# Editing a nanobody against a LysR family regulator

The starting design is a 124-residue nanobody that sits with CDR2 and CDR3 against a patch of helices and loops on a LysR family transcriptional regulator from Pseudomonadota.

Target, possibly a single domain: MLDGMSIDQLRTFVAAVDEGSFSAAGRKLHRAQSVVSATLANLESQVGFPLFDRTGRFPKLTEAGIALLEAARHVTDGMDAFKAKARTLAEGLEPELAVSVDVMFPIENLTVAVKEFHKTFPATPLHLYVEPLGGGASTVTFRALSGGDYRFAT

Starting nanobody: QVQLQESGGGLVQPGGSLRLSCAASGRTFSRYAMGWFRQAPGKGREFVASINSGDDDTDYTDSVKGRFTISRDNAKNTMYLQMNNLKPEDTATYYCARASVGIFSTNEKYMDHWGQGTQVTVSS

Predicted structure:
């Protein structure tokens, strides 16, 4: 029954394929190989067909496993994006933000962007980094330490 | 662009040995499962041996188990097939192949790169 599927099962599937063995996936996920194997067996039971061929000494990928791999990656990427957005919203009172600017960026324009930032987030400390990022930028991006971005036009 | 080039084929007597090599160009060799297929005249291409990227787990078709050994040297971007106790039925063109992922599939349709092949002939 597909209703019992979990993101953890799909992450385990993607890790097994990308790391190249169940044991290597276990090391990446900090789990015993036996837990990885059982998780994948449960996933196969829920989808109703094998994703791995276990008739040999070590698992091989079935045609069905190959076909579902990209779908599994899409789901796990979507969950990561959801979690990142949820963290940003939960930390809407982000205690500090960081900004990186090109060493060629005009100081006067940076001052305007910092003023607009403080107008929007008056209680949030700002960390400024000056780096050789490459020219041509028309906006300044403020990065929250939680992973969110804030953009201000100059 | 990845290119695969086999070498080490040749003529050998029954009971003899050969070592095939597959040199890969490009970076990320170690992230992919690799394998060997062979094609005898008038027959389809068949799976021979595979090596997964994780822990270098290997598998073999039944007719070569105990006689053939697949290995890889990631520092040299090279995969090997050691073939011992060769038999006339091992006569074929041998192809190396790279999977698109770290765990091998024996269906040749899912290989993303192939070598040009090297001939192995086992004859008295």
């Amino acid at each position: 029954m597909l209703d019992g599927m979990s993101i953890d099962q799909l992450r385990t599937f993607v890790a097994a394929v990308d790391e190249g063995s169940f044991s290597a996936a276990g090391r990446k996920l900090h789990r015993a190989q036996s837990v990885v194997s059982a998780t994948l067996a449960n996933l196969e039971s829920q989808v109703g067909f094998p994703l791995f061929d276990r008739t040999g000494r070590f698992p091989k990928l079935t045609e069905a496993g190959i076909a579902l791999l990209e779908a599994a990656r899409h789901v796990t990427d979507g969950m990561d994006a959801f979690k990142a957005k949820a963290r940003t919203l939960a930390e809407g009172l982000e205690p500090e933000l960081a900004v990186s600017v090109d060493v060629m960026f005009p100081i006067e324009n940076l001052t305007v962007a910092v003023k607009e930032f403080h107008k929007t987030f008056p209680a949030t400390p700002l960390h400024l980094y000056v780096e050789p990022l490459g020219g041509g930028a028309s906006t300044v991006t403020f990065r929250a330490l939680s992973g969110g971005d804030y953009r201000f036009a100059t | 662009q990845v290119q695969l080039q086999e070498s080490g084929g040749g003529l050998v007597q029954p009971g003899g040995s050969l070592r095939l090599s597959c040199a890969a160009s490009g970076r990320t060799f170690s992230r992919y499962a690799m394998g060997w297929f062979r094609q005898a005249p008038g027959k389809g291409r068949e799976f021979v041996a595979s090596i997964n990227s994780g822990d270098d787990d290997t598998d073999y078709t039944d007719s070569v188990k105990g006689r053939f050994t697949i290995s890889r040297d990631n520092a040299k971007n090279t995969m090997y097939l050691q073939m011992n106790n060769l038999k006339p039925e091992d006569t074929a063109t041998y192809y190396c192949a790279r999977a698109s992922v770290g765990i091998f599939s024996t269906n040749e349709k899912y290989m993303d790169h192939w070598g040009q092949g090297t001939q192995v002939t086992v004859s008295s």

Numbering runs sequentially along each chain, without an antibody scheme. In CDR3, I103 nestles among target A16, V17, G20, K60 and L61, while its neighbours G102 and F104 make backbone hydrogen bonds to target V17 and L61. CDR2 supplies salt bridges, from D55 to target R27 and from D59 to target K60. All structures and outcomes here are computed, and none has been confirmed by experiment.

## Round 1: S53E/Y110H

S53E/Y110H is predicted to weaken binding sharply. No reliable pose emerges, so the cause is uncertain. Binder Y110 had rested on target E63 and I66, and the new glutamate may be repelled by target D18 and E19.

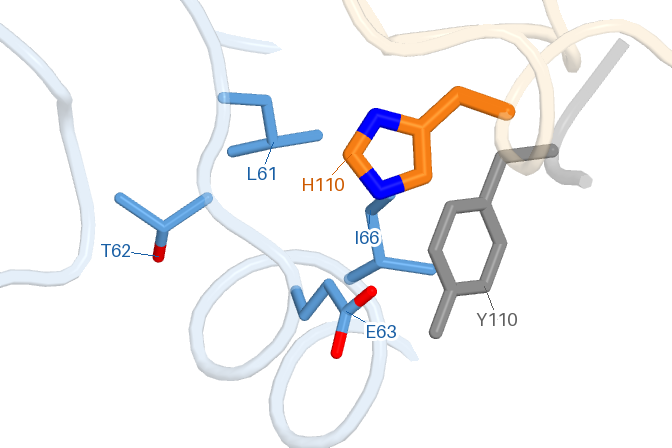
Y110H overlaid on the parent's pose near target E63 and I66, with the old side chain gray, the new one orange and target residues blue. Throughout, dashed lines are the polar contacts of just the one model drawn; the text follows the consensus of the predictions, so the two can differ.

## Round 2: N52Q/G54E/T58Y

With N52Q/G54E/T58Y, the modelled interface deteriorates badly, and the nanobody cannot be placed with confidence. Binder N52 and G54 had hydrogen-bonded to the target backbone, so longer side chains may crowd that close approach.

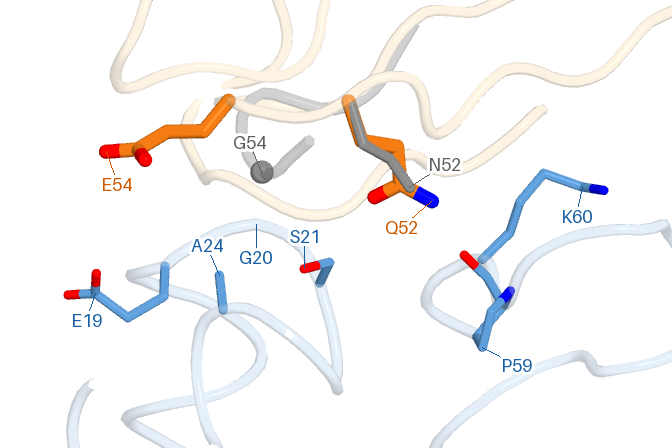
G54E and N52Q on the parent's pose, near target E19, G20 and P59.

## Round 3: T58W/I103F/F104D

The T58W/I103F/F104D variant is far less likely to bind, by the model. Without a dependable pose, I can only suggest that a rigid ring fits poorly where binder I103 sat, or that aspartate is unwelcome beside target L61.

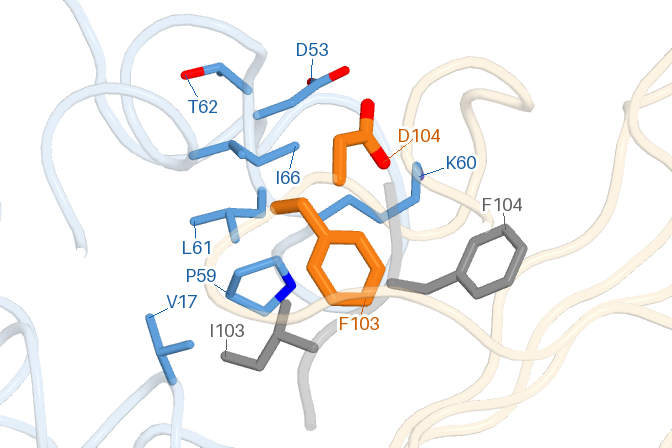
I103F and F104D on the parent's pose, near target V17, K60 and L61.

## Round 4: D55G/V101T/I103M

D55G/V101T/I103M leaves predicted binding about the same and is not kept. Binder M103 reaches further, to target S21, F22 and F52, and binder T101 still touches target V17. Removing binder D55 costs the salt bridge to target R27, so gains and losses may cancel.

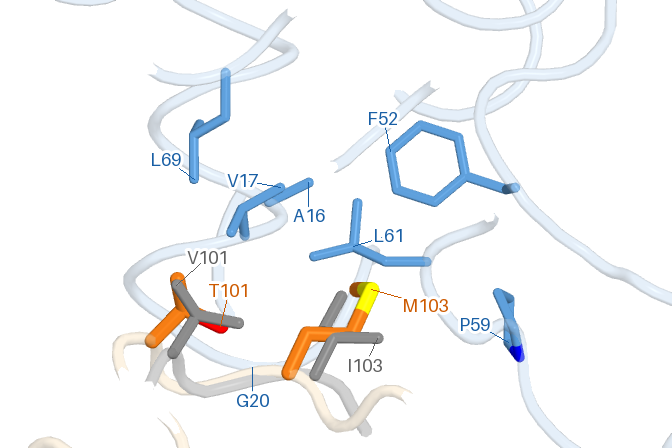
I103M and V101T among target A16, V17, G20 and F52.

## Round 5: S53L/G102P

The predicted effect of S53L/G102P is strongly negative, with no trustworthy placement. Binder G102 had paired its backbone with target V17. Proline lacks an amide hydrogen and restricts the backbone, which could disrupt that pairing.

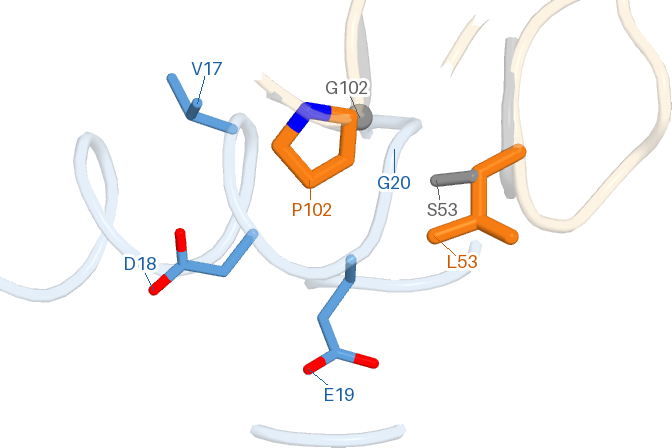
G102P and S53L beside target V17 through G20.

## Round 6: S53G/T106E

S53G/T106E makes little predicted difference, so the parent stays. Binder E106 adds a salt bridge to target K60, perhaps offset by the loss of backbone hydrogen bonds from binder G54 to target E19 and G20.

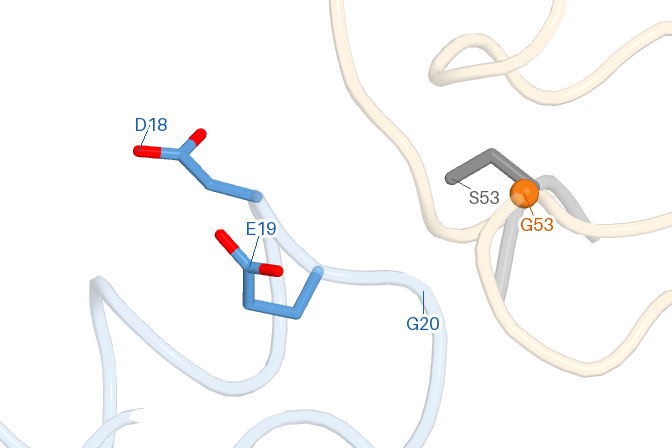
S53G beside target D18, E19 and G20.

## Round 7: D55R/D57E

D55R/D57E is predicted to impair binding severely. The pose is unresolved, but repulsion is a plausible cause, since the aspartate that paired with target R27 becomes another arginine.

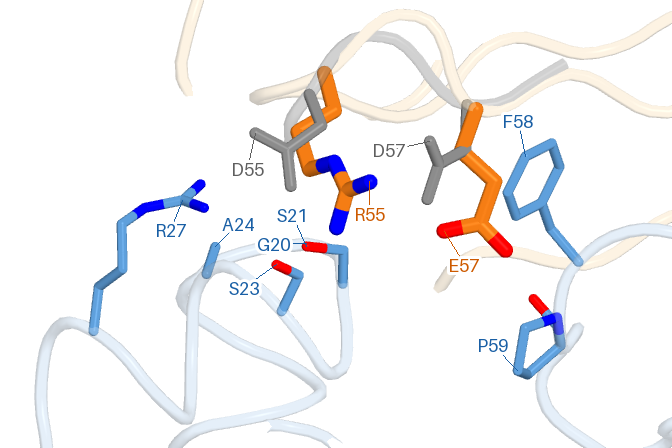
D55R and D57E on the parent's pose, near target S21, R27 and F58.

## Round 8: G54D/D57N/I103M

With G54D/D57N/I103M the modelled interface improves, and this becomes the parent. Binder D54 takes over from its neighbour D55, hydrogen-bonding to target S21 and pairing with target R27. Binder N57 stays against target F58, while the methionine extends to target S21 and F52. Compared with round 4, the advantage may lie in gaining that reach while keeping a salt bridge.

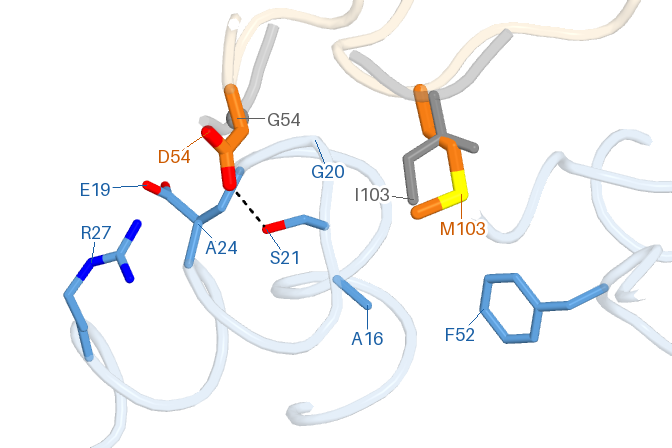
I103M and G54D with target S21, A24, R27 and F52.

## Round 9: S53K/D54R/F104Y

By the model, S53K/D54R/F104Y makes binding much less likely, and no convincing pose remains. The acid facing target R27 is gone and two positive charges arrive nearby, which probably works against the site. The tyrosine's share is unknown.

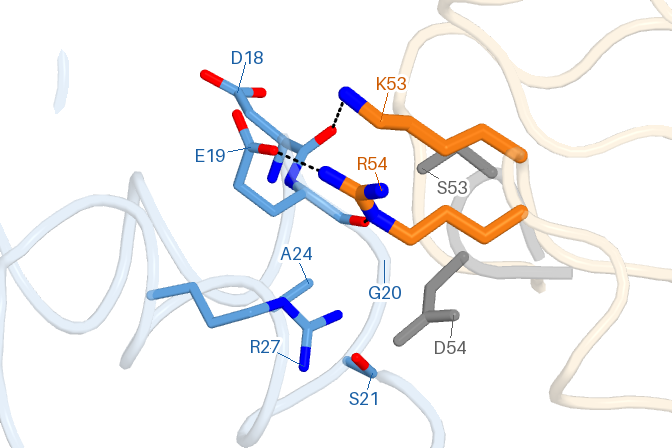
D54R and S53K near target D18, E19 and R27.

## Round 10: N107L/Y110A

N107L/Y110A is predicted to strengthen binding and is carried forward. In the parent, N107 only grazes target E63, whereas leucine lies against both E63 and I66. Binder A110 retains contact with target I66. Leucine seems to cover the helix surface that tyrosine vacates, making the ring dispensable.

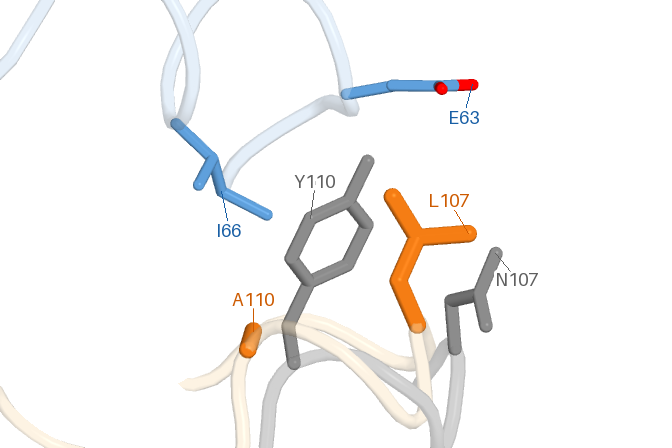
Y110A and N107L against target E63 and I66.

## Round 11: T58I/D59V

The modelled interface deteriorates markedly with T58I/D59V. Binder position 58 still only brushes target F58, while valine cannot maintain the salt bridge to target K60. That lost pair is the likeliest cause, though binder M103 and T106 also lose some packing.

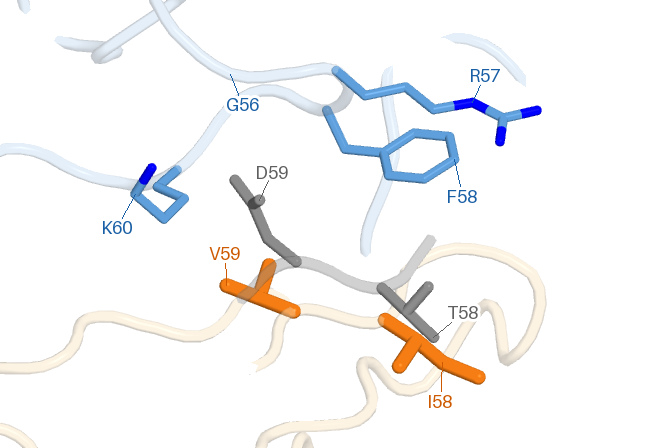
D59V and T58I near target F58 and K60.

## Round 12: F104I/T106S

For F104I/T106S the predicted effect is positive, giving a new parent. Binder I104 keeps the backbone hydrogen bond to target L61 and now leans on target K60, which the smaller S106 scarcely reaches. Isoleucine may suit the lysine's aliphatic stem, but binder D54 also loses its hold on target S21, so the contacts explain the gain only partly.

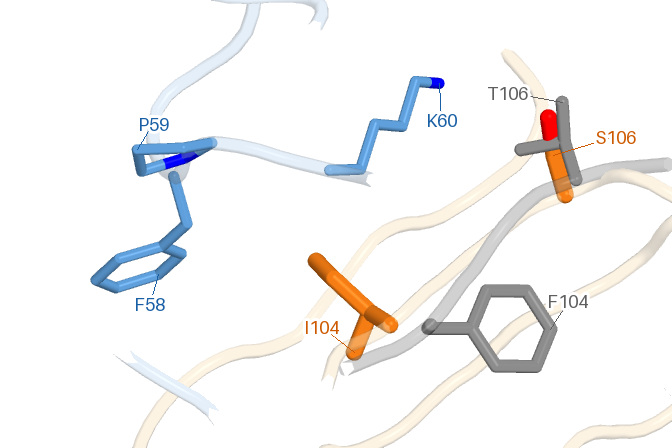
F104I and T106S beside target F58, P59 and K60.

## Round 13: R31N/K109I

Predicted binding is essentially unchanged by R31N/K109I, and the parent stands. Binder position 109 trades its salt bridge with target E63 for packing against target I66, apparently an even exchange. Binder position 31 remains peripheral.

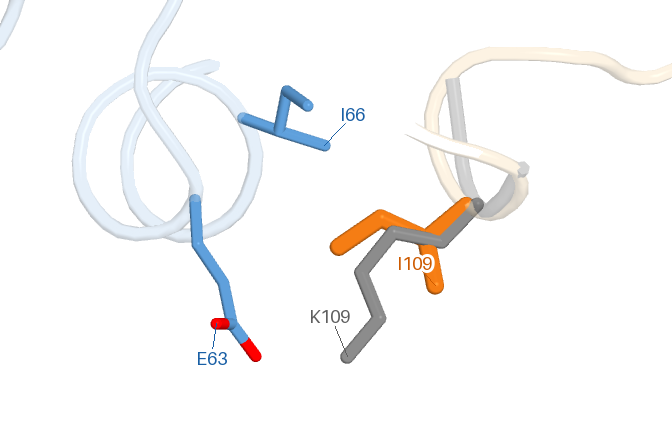
K109I beside target E63 and I66.

## Round 14: N57L/S106T

N57L/S106T is predicted to weaken binding greatly. The leucine rests on target F58 as asparagine did, and the restored threonine makes no lasting contact. Binder M103 and I104 even gain packing, so the contacts do not explain the drop.

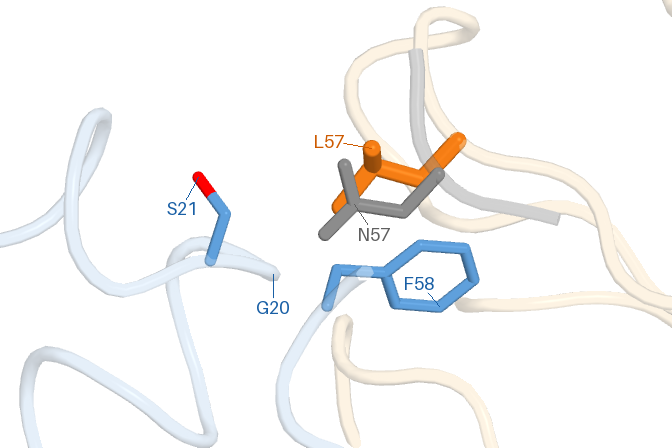
N57L near target G20, S21 and F58.

## Round 15: T58Y/S105F

T58Y/S105F has a large negative predicted effect. Both rings turn glancing contacts into packing, the tyrosine on target F58 and the phenylalanine on target L61. Their bulk might strain the binder's loops, but the contacts themselves show no cause.

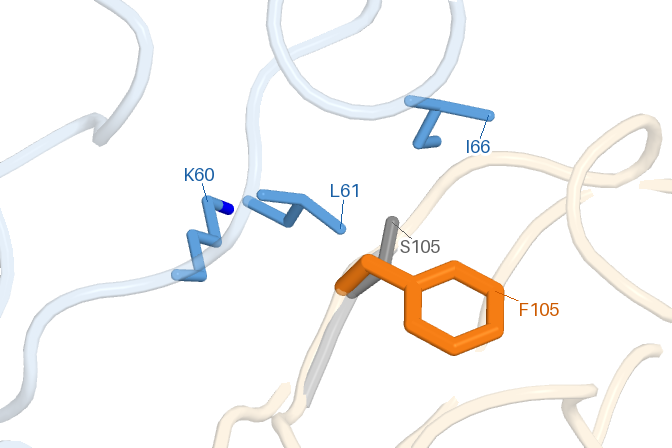
S105F beside target K60, L61 and I66.

## Round 16: D59N/G102F

After D59N/G102F, the nanobody is far less likely to bind, by the model, and finds no settled orientation. Asparagine removes the charge that paired with target K60, and phenylalanine may obstruct the backbone's approach to target V17.

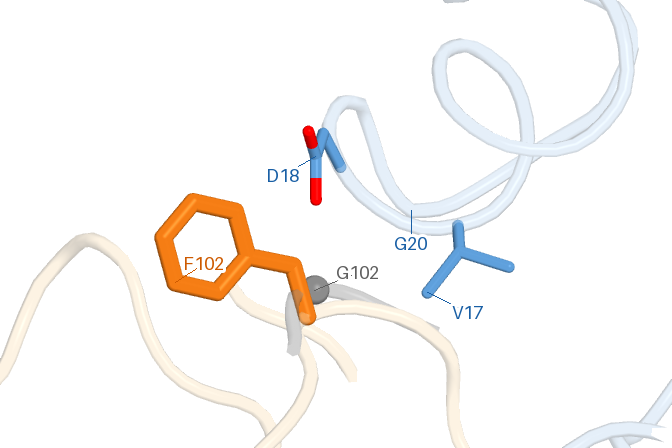
G102F near target V17, D18 and G20.

## Round 17: N57V/S105Y/K109R

N57V/S105Y/K109R is predicted to impair binding heavily. The valine keeps contact with target F58, and the arginine preserves the salt bridge to target E63. Binder Y105 covers target L61 and I66 while binder L107 loses I66, suggesting that the ring displaces a useful contact.

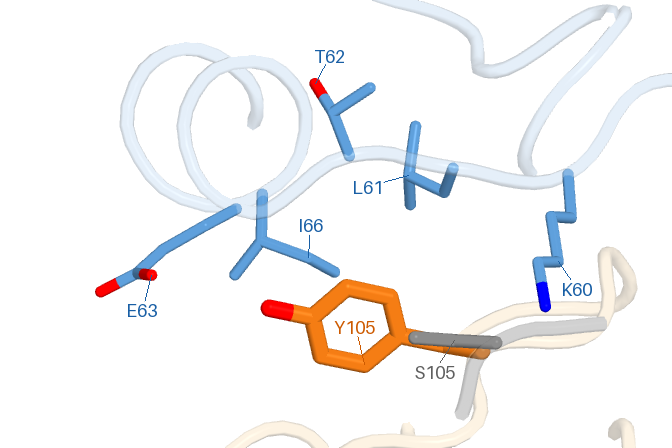
S105Y among target L61, E63 and I66.

## Round 18: D54E/G102L

With D54E/G102L, the modelled interface deteriorates steeply, leaving no credible pose. Glutamate keeps the charge but may be too long to sit well beside target R27, and leucine may crowd target V17. Either edit could be responsible.

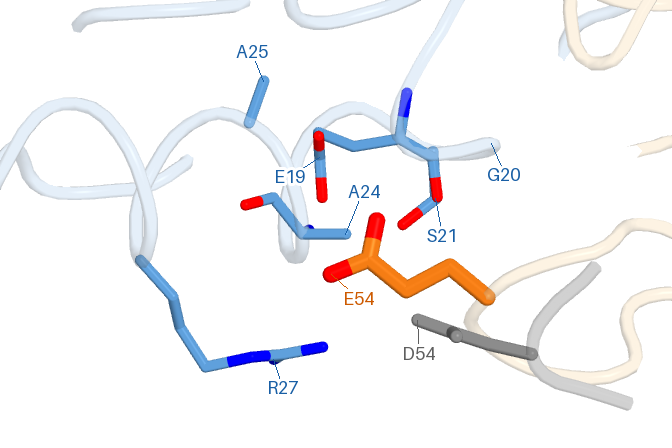
D54E on the parent's pose, near target S21, A24 and R27.

## The resulting design

The best design comes from round 12 and carries G54D/D57N/I103M/F104I/T106S/N107L/Y110A. It is predicted to bind far better than the start, with a confidently modelled interface.

Final nanobody: QVQLQESGGGLVQPGGSLRLSCAASGRTFSRYAMGWFRQAPGKGREFVASINSDDDNTDYTDSVKGRFTISRDNAKNTMYLQMNNLKPEDTATYYCARASVGMISSLEKAMDHWGQGTQVTVSS

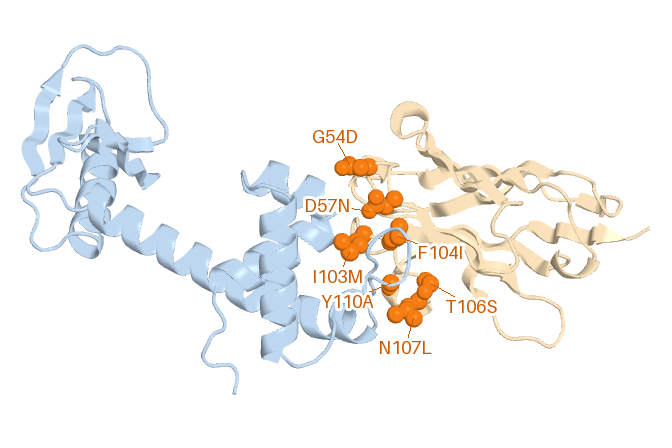
The whole final complex, with the target pale blue, the binder pale orange and side chains that differ from the start as orange spheres.

## What this target wants

Because edits always came in groups, preferences at single positions are inferences. In CDR3, the predictions favor backbone hydrogen bonds to target V17 and L61, surrounded by aliphatic side chains. Flexible M103 reaches toward target F22 and F52, I104 lies along target K60, and L107, paired with a small A110, covers target E63 and I66.

In CDR2, they favor short acids opposite the target's positive charges, D54 for target R27 and D59 for target K60, with a compact polar residue at binder position 57.

The predictions disfavor variants that replace binder G102, put arginine opposite target R27, lengthen binder position 54 to glutamate or neutralize binder D59. Larger side chains at binder positions 53, 58 and 105 also appear only in designs predicted to be much weaker, even where they add packing.